Researcher: The target is an NADPH-dependent FMN reductase-like domain-containing protein from Bacillaceae, with this sequence: MKKVFAYVGSRNPNSRTLYNTKKIINSLDKKYPKRFKFEIVTPNELYVSPATGCKNCFNHGFCPIEEKNIDQSSELKEKLLDSDFIILASPVYSHNVSADMKAVIDRLSYWGHLFRLAGKSGIVLATADNNGVNFVSDYLEKVAMVMGLNVIDKLSITANSPLSQDYLEELIQDIYEYAYNIQKIEVDERAEMSFQTYKKIYQSLPLTLAEPKYWKENGMFEHNSLQDYVNEILKARQSVSNK

The starting design is a 71-residue minibinder: GKRAAVTAESLAKFDAATTFEEAVAVFKEYFAGFEQIAEDSGGSDKDAIDVAEILQEILDFMIALYEKANN

Computed backbone of the complex, before any changes:
Amino acid sequence: MKKVFAYVGSRNPNSRTLYNTKKIINSLDKKYPKRFKFEIVTPNELYVSPATGCKNCFNHGFCPIEEKNIDQSSELKEKLLDSDFIILASPVYSHNVSADMKAVIDRLSYWGHLFRLAGKSGIVLATADNNGVNFVSDYLEKVAMVMGLNVIDKLSITANSPLSQDYLEELIQDIYEYAYNIQKIEVDERAEMSFQTYKKIYQSLPLTLAEPKYWKENGMFEHNSLQDYVNEILKARQSVSNK
Amino acid sequence: GKRAAVTAESLAKFDAATTFEEAVAVFKEYFAGFEQIAEDSGGSDKDAIDVAEILQEILDFMIALYEKANN
């Protein structure tokens, strides 16, 4: 069974964000019974404290906050990395993502150098009462894409522009097809250009540095493109689960 | 297209760079090339805008990394 993990950056149990995330998950489970395992977390279940700006994650591959068990960010990272399909959802608070979602984004930002979500697909979802939602959904898509996520859709949901049943039906079919590798991932041109650029830089740097070391250890230099790297990740996953 | 052409030209120039200062100059041109594509589109080429932002972040990171290695 494929794993769908959703992080909903709202502490309000009655949020439109959580409601619409559950609606997508429930519809997916109903159409494709016994095909998925689902997990939805909010900041109420999984707290991530704000970034301090120390840059240890970029420079040394570790986080003092995680080592001191101050928050649950290492658990969030494990759930994201263990999933096949990711939903990132935020309400619009004051024209932007929620503070909780922003803390997650900041704490994961070094993953954009490492393409830690490469080979996974996902959606991003922003909700608002009236308007201002497209800026937030565009931002979520960009952040996820930079980390290597194949963002198959971005949803901007308001009271006047709800998630229609017809749209939902098409969306859950797309989720199934990408999660089960029926639909081939075509990497985003922006992510590909980023990968090519980082590859050039890291090839010239010593392997005593954490990020070039990560690239070497994960065979990232052996690929001519992000697309090739993604294809190899998917091939390896299929070999483990194939039978 | 224009984005692919700028990318190919810039990465070839980066391969030819023999000093850090040359490499920084190449990445500044790379960034400026995407800014020009975005400007020529009147801001409608959102992908060019996003790539320009990504390249600026990479350039800043590269400069910081170089200064750390040389101190």
């Amino acid at each position: 069974m494929k794993k769908v993990f959703a992080y909903v950056g709202s502490r309000n149990p009655n949020s439109r964000t959580l409601y619409n995330t559950k609606k997508i998950i429930n519809s997916l489970d109903k159409k494709y019974p016994k095909r998925f395992k689902f997990e939805i977390v909010t900041p109420n279940e999984l707290y991530v404290s704000p970034a301090t700006g120390c840059k240890n994650c970029f420079n040394h591959g570790f986080c003092p906050i995680e080592e001191k068990n101050i928050d649950q960010s290492s658990e969030l990272k494990e759930k994201l990395l263990d999933s096949d399909f990711i939903i990132l959802a935020s309400p619009v608070y004051s024209h932007n993502v929620s503070a909780d979602m922003k803390a997650v984004i900041d704490r994961l930002s070094y993953w954009g150098h490492l393409f830690r979500l490469a080979g996974k697909s996902g959606i991003v979802l922003a909700t608002a009462d009236n308007n201002g939602v497209n800026f937030v959904s565009d931002y979520l898509e960009k952040v996820a894409m930079v980390m290597g996520l194949n963002v198959i859709d971005k949803l901007s949901i308001t009271a006047n522009s709800p998630l229609s049943q017809d749209y939902l039906e098409e969306l859950i079919q797309d989720i199934y097809e990408y999660a089960y590798n029926i639909q081939k991932i075509e990497v985003d041109e922006r992510a590909e250009m980023s990968f090519q650029t980082y590859k050039k830089i890291y090839q010239s740097l010593p392997l005593t540095l954490a990020e070039p070391k990560y690239w070497k250890e994960n065979g990232m230099f052996e690929h001519n493109s992000l697309q090739d790297y993604v294809n190899e990740i998917l091939k390896a996953r299929q070999s483990v689960s194939n039978k | 297209g224009k984005r692919a052409a700028v990318t190919a030209e810039s990465l070839a120039k980066f391969d030819a760079a023999t000093t850090f200062e040359e490499a920084v100059a190449v990445f500044k041109e790379y960034f400026a090339g995407f800014e020009q594509i975005a400007e020529d589109s009147g801001g409608s080429d959102k992908d060019a805008i996003d790539v320009a932002e990504i390249l600026q972040e990479i350039l800043d990171f590269m400069i910081a990394l170089y200064e750390k290695a040389n101190n």

How does it sit?

Modeller: The structures and binding outcomes here are all predictions, with no measurements behind them. The binder's third helix runs from target Lys142 and Arg190, past Met193, Thr197 and Tyr198, to Leu205. Its second helix meets target Thr197 and Ile201, and its first reaches Glu189, Met193 and Lys200. Residues numbered above 71 are the target's, and the rest are the binder's unless I say otherwise.

Researcher: Asp47, in helix 3, forms a salt bridge with Arg190 but lies near Glu189. What happens to binding in the D47I candidate?

Modeller: It likely goes up. Ile47 rests against Glu189, and removing the repulsion between two acids probably outweighs the lost bridge. This becomes the parent, the design that further substitutions build on and are compared with.

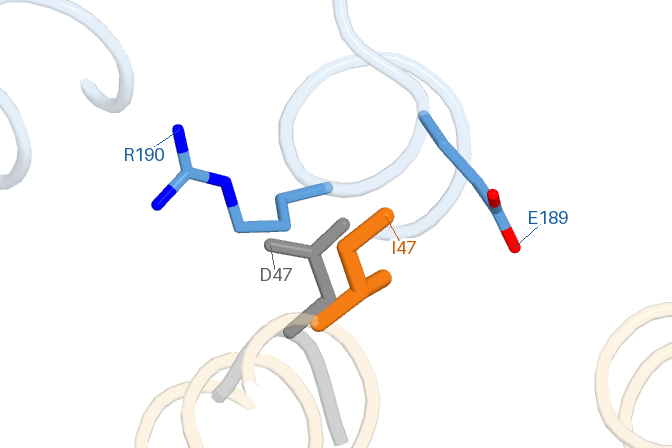
D47I beside target Glu189 and Arg190, with the old side chain gray, the new one orange and target residues blue. Each close-up shows one of several predicted models, with close polar atoms joined by dashes; only those that persist from model to model count as bonds in the text.

Researcher: Val51, a turn along, touches Arg190 and Met193. Say we engineer in V51N. Gain, loss, or no real change?

Modeller: A large predicted gain, making this the parent. Asn51 keeps the Met193 contact, and Leu55 now reaches Thr197. A small, neutral polar group may suit this charged neighbourhood, though the contacts hardly explain so large an effect.

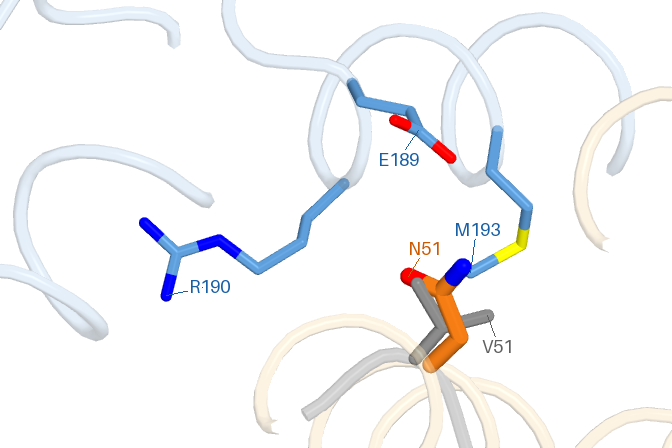
V51N with target Glu189, Arg190 and Met193.

Researcher: In helix 3, Leu55 lies against Met193 and Thr197, and Phe61 against target Phe58, His113, Tyr202 and Glu211. Does L55A with F61N sacrifice binding strength?

Modeller: Yes, predicted strength is sacrificed, so the parent stays. Ala55 only grazes Met193, while Asn61 hydrogen-bonds to His113 and Tyr198, and Lys68 to target Asn59. Lost hydrophobic contact could be responsible, but this pair alone cannot assign blame.

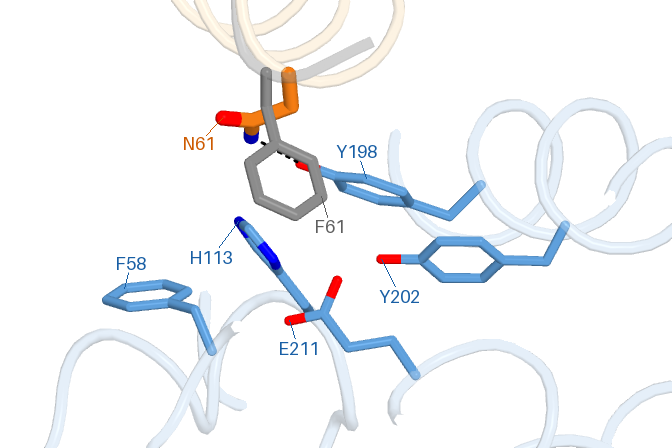
F61N with target Phe58, His113, Tyr198, Tyr202 and Glu211.

Researcher: Would F61N alone, replacing that same ring, make a stronger or weaker candidate?

Modeller: Stronger, the prediction suggests, and it becomes the parent. Asn61 again bonds to His113 and Tyr198. Ile58 gains contact with Ser194, Leu65 with Tyr202 and Lys68 with Leu209, although Leu55 leaves Thr197. A smaller polar residue may let the helix settle better. The comparison also points to L55A as the previous candidate's liability.

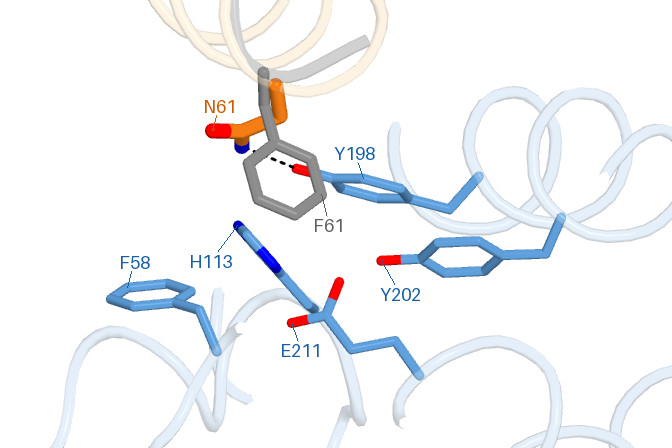
F61N among target Phe58, His113, Tyr198, Tyr202 and Glu211.

Researcher: Asp50 makes salt bridges with Lys142 and Arg190, and its neighbour Asn51 touches Met193. How does predicted affinity change with D50P and N51E?

Modeller: It falls sharply, and the parent stays. The candidate cannot be placed reliably, so its contacts are unknown. Proline may disrupt helix 3 while removing the bridges, and glutamate may be repelled by nearby target acids.

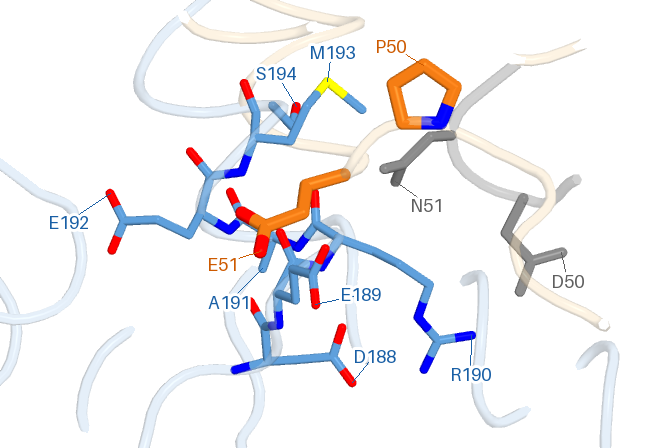
D50P and N51E laid onto the parent's pose, with target residues Asp188 through Ser194.

Researcher: Ala23 and Phe31, in helix 2, have no consistent target contact. What happens to binding with A23R and F31I?

Modeller: It likely goes up, and both join the parent. Arg23 just brushes Ser204, and Ile31 still lacks a lasting contact. Leu55 regains Thr197 while Phe34 leaves Met193. The helices may pack together differently, but the contacts offer no clear explanation or way to divide the credit.

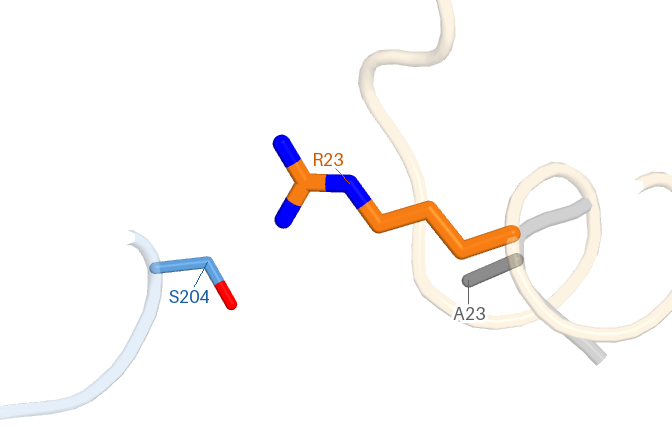
A23R with target Ser204.

Researcher: In helix 3, Met62 touches Ile201 and Lys68 touches Leu209. Say we introduce M62Y and K68E. Gain, loss, or neither?

Modeller: No real change is predicted, so neither is kept. Tyr62 spans Ile201 and Leu205, and Glu68 meets target Asn59. Asn61 gains a hydrogen bond to Glu211 but loses its packing against His113, and Ala69 reaches Leu209. These exchanges may cancel out.

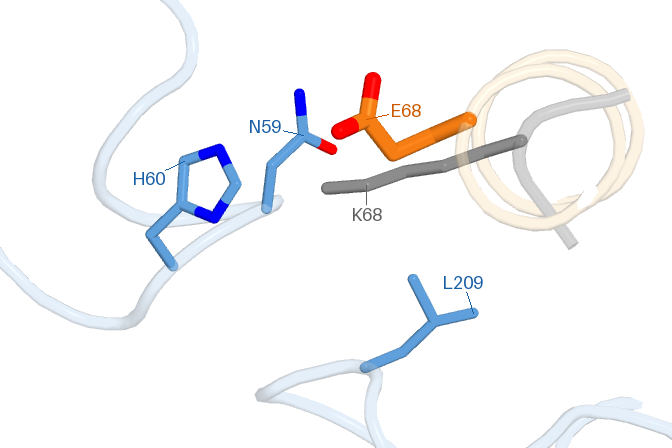
K68E with target Asn59, His60 and Leu209.

Researcher: Leu55 sits against Met193 and Thr197. Does L55Q sacrifice binding strength?

Modeller: Yes, a great deal of predicted strength, and the parent stays. Gln55 hydrogen-bonds to Thr197 but gives up Met193. Ile54 also loses Met193, and Tyr30 no longer leans on Thr197. As the alanine result suggests, leucine's hydrophobic bulk seems to matter here, and a hydrogen bond is a poor exchange for it.

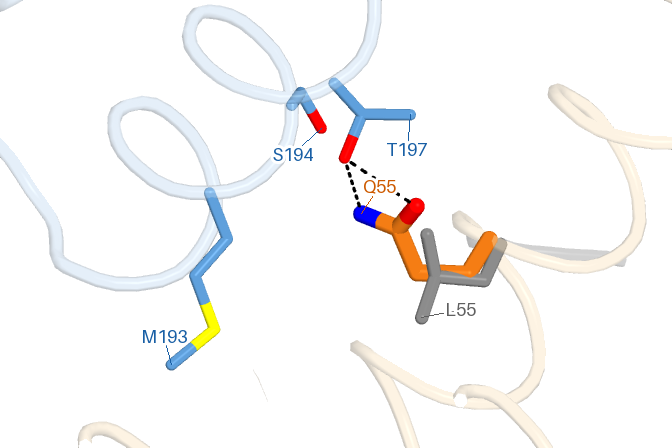
L55Q with target Met193, Ser194 and Thr197.

Researcher: Phe27, in helix 2, covers Thr197 and Ile201, while Asn61 bonds to His113 and Tyr198. Would F27L with N61S be stronger or weaker?

Modeller: Neither; it is modelled as equivalent, and the parent stays. Both smaller side chains only skim their former partners, while Tyr30 gains Met193. That may compensate, or being small and polar may matter more at position 61 than the particular hydrogen bonds.

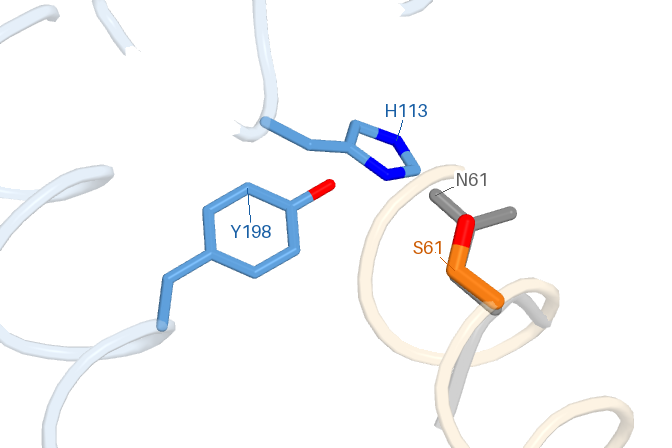
N61S with target His113 and Tyr198.

Researcher: Leu11, in helix 1, lies against Gln196 and Lys200, and Lys68 against Leu209. Describe the change in predicted affinity from L11D with K68E.

Modeller: Predicted affinity falls, so neither is kept. Asp11 forms a salt bridge with Lys200, and Glu68 scarcely reaches target Asn59. Phe14 loses its packing against Ile201, as does Asp15 against Lys200, and Tyr30 loses its hydrogen bond to Thr197. Leucine may support those surrounding contacts, though its effect is not isolated here.

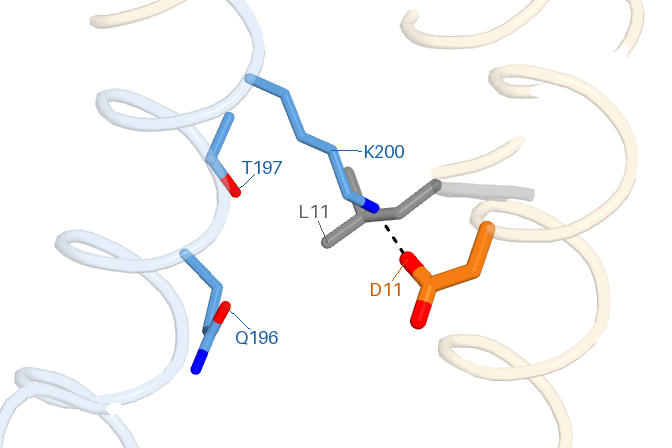
L11D with target Gln196, Thr197 and Lys200.

Researcher: What happens to binding if L11Y alone replaces that leucine beside Gln196 and Lys200?

Modeller: It likely goes down, and Leu11 stays. Tyr11 keeps both partners and hydrogen-bonds to Thr197, and Arg23 bonds to Ser204. However, Tyr30 loses its hold on Thr197, and Asp15 stops resting against Lys200. The larger ring may displace its neighbours.

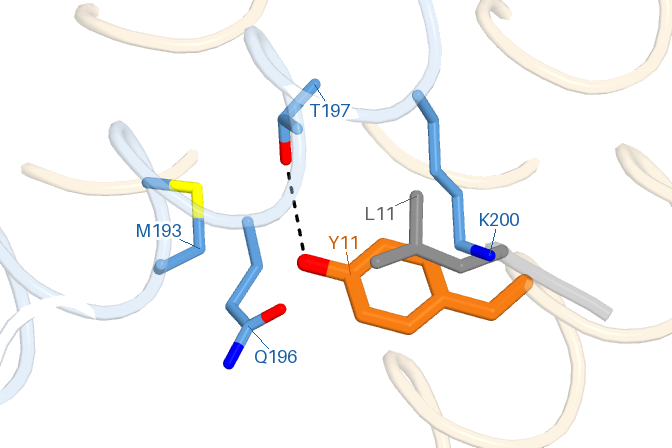
L11Y with target Met193, Gln196, Thr197 and Lys200.

Researcher: Say we combine L11N, at the Gln196 and Lys200 contact, with L55Y, at the Met193 and Thr197 contact. Gain, loss, or no real change?

Modeller: A large predicted loss, so the parent stays. Asn11 hardly reaches Lys200. Tyr55 keeps both partners and bonds to Thr197, and Lys68 bonds to target Asn59, but Phe14, Asp15 and Tyr30 lose the same contacts as in the L11D candidate. Both sites may prefer leucine's shape, though their shares of the loss are unclear.

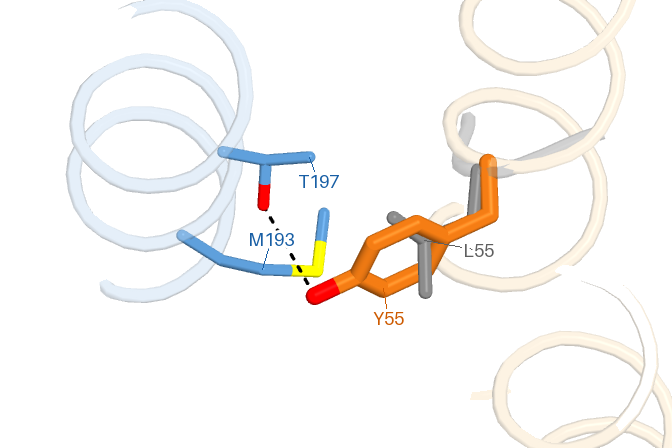
L55Y with target Met193 and Thr197.

Researcher: Does L11W, again replacing the leucine against Gln196 and Lys200, sacrifice strength?

Modeller: Yes, computed strength drops, and the parent stays. Trp11 touches Gln196, Thr197 and Lys200, yet those same Phe14, Asp15 and Tyr30 contacts disappear. Every candidate altering position 11 loses Tyr30's hydrogen bond, which suggests that fit matters here as well as hydrophobicity.

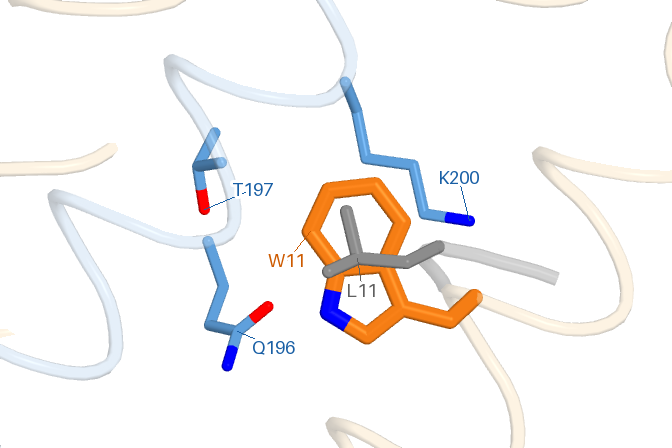
L11W with target Gln196, Thr197 and Lys200.

Researcher: Leu65, late in helix 3, contacts Tyr202 and Leu205. Would L65A make a stronger or weaker candidate?

Modeller: Neither; predicted binding seems equivalent, and the parent stays. Ala65 retains only Leu205, so the Tyr202 contact appears dispensable.

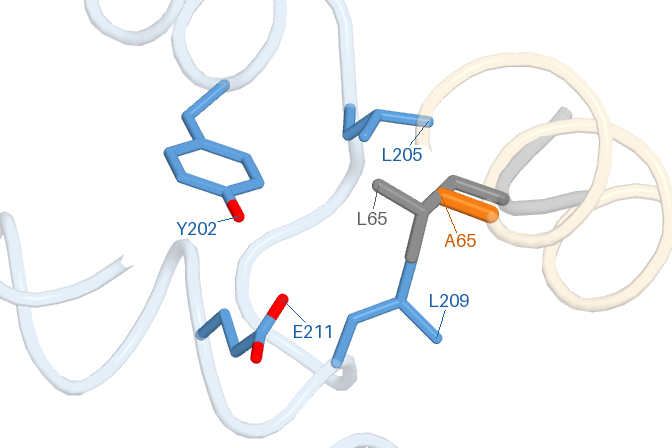
L65A with target Tyr202, Leu205, Leu209 and Glu211.

Researcher: Pair that same L65A with D50N, at the aspartate bridging Lys142 and Arg190. How does predicted affinity change?

Modeller: It holds steady, and neither is kept. Asn50 lies against Arg190 and hydrogen-bonds to it, while Ala65 lightly brushes Leu205 and Leu209. A neutral polar contact can apparently stand in for the salt bridges.

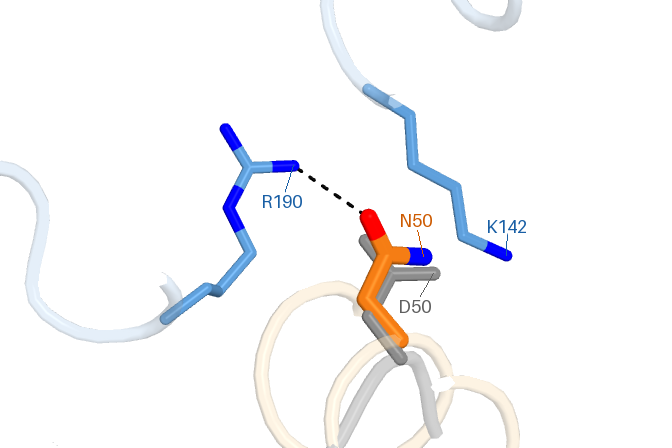
D50N with target Lys142 and Arg190.

Researcher: Tyr30, in helix 2, rests on Thr197 and hydrogen-bonds to it, while Leu65 meets Tyr202 and Leu205. What happens to binding with Y30N and L65F?

Modeller: It likely goes down, so the parent stays. Asn30 makes no lasting target contact, Phe65 keeps only Leu205, and Asn61 loses its packing against His113. Asparagine is probably too short to replace tyrosine, although extra bulk at position 65 could contribute.

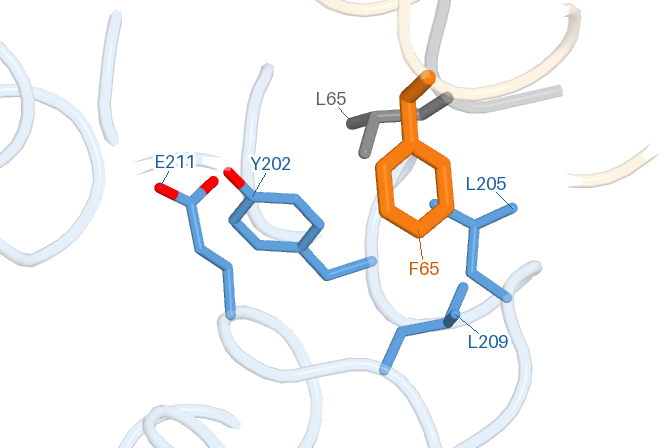
L65F with target Tyr202, Leu205, Leu209 and Glu211.

Researcher: Asp15, in helix 1, lies against Lys200 in a salt bridge, and Tyr30 holds Thr197. Say we introduce D15E and Y30L. Gain, loss, or no real change?

Modeller: A large predicted loss, and neither is kept. Glu15 preserves the bridge but not the close packing, Leu30 has no consistent target contact, and Leu11 leaves Lys200. Losing tyrosine's reach is again a plausible cause, though Y30L is not isolated.

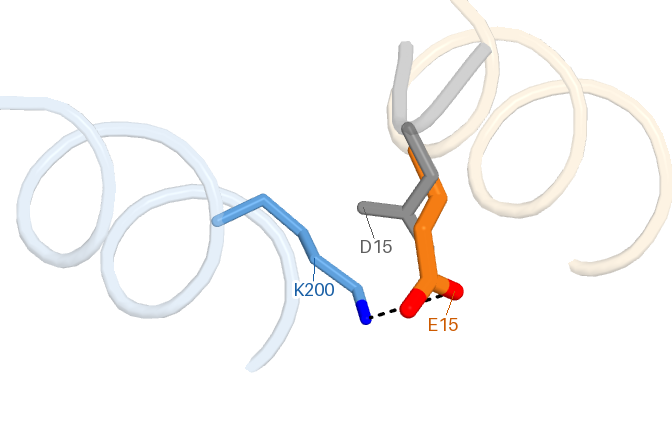
D15E with target Lys200.

Researcher: Which design ranks best overall?

Modeller: The one carrying A23R, F31I, D47I, V51N and F61N. It is predicted to bind far better than the start, with a confidently modelled interface. Its sequence is: GKRAAVTAESLAKFDAATTFEERVAVFKEYIAGFEQIAEDSGGSDKIAIDNAEILQEILDNMIALYEKANN

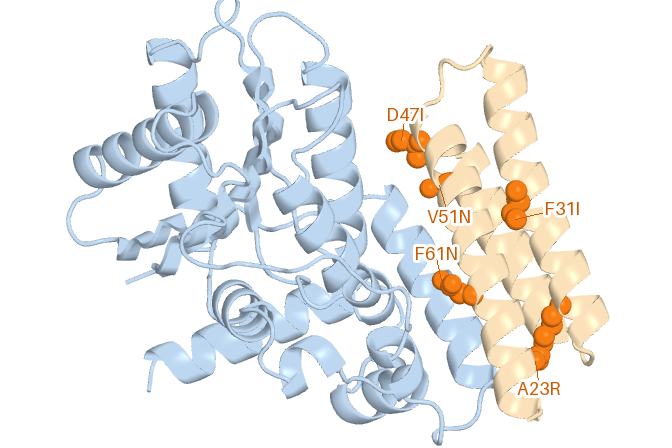
The whole final complex, with the target pale blue, the binder pale orange and side chains that differ from the start as orange spheres.

Researcher: What does this target want from a binder?

Modeller: The predictions favor a closely fitted, largely hydrophobic surface along the target helix from Met193 to Ile201. Leucine is preferred at binder positions 11 and 55, and probably tyrosine at 30 to reach Thr197. Phe14, Ile54 and Ile58 also line that surface, though no candidate varies them. Around it, the predictions favor uncharged Ile47 beside Glu189, asparagine at 51, and a small polar residue at 61 facing His113 and Tyr198. Arg23 and Ile31 are supported only as a pair, while position 50 tolerates asparagine and 65 tolerates alanine.

They argue against an acid at 47, against shrinking, enlarging or adding polarity to the two key leucines, and against combining Pro50 with Glu51. A new hydrogen bond or salt bridge is not expected to help when it costs the surrounding contacts at Met193, Thr197 or Lys200.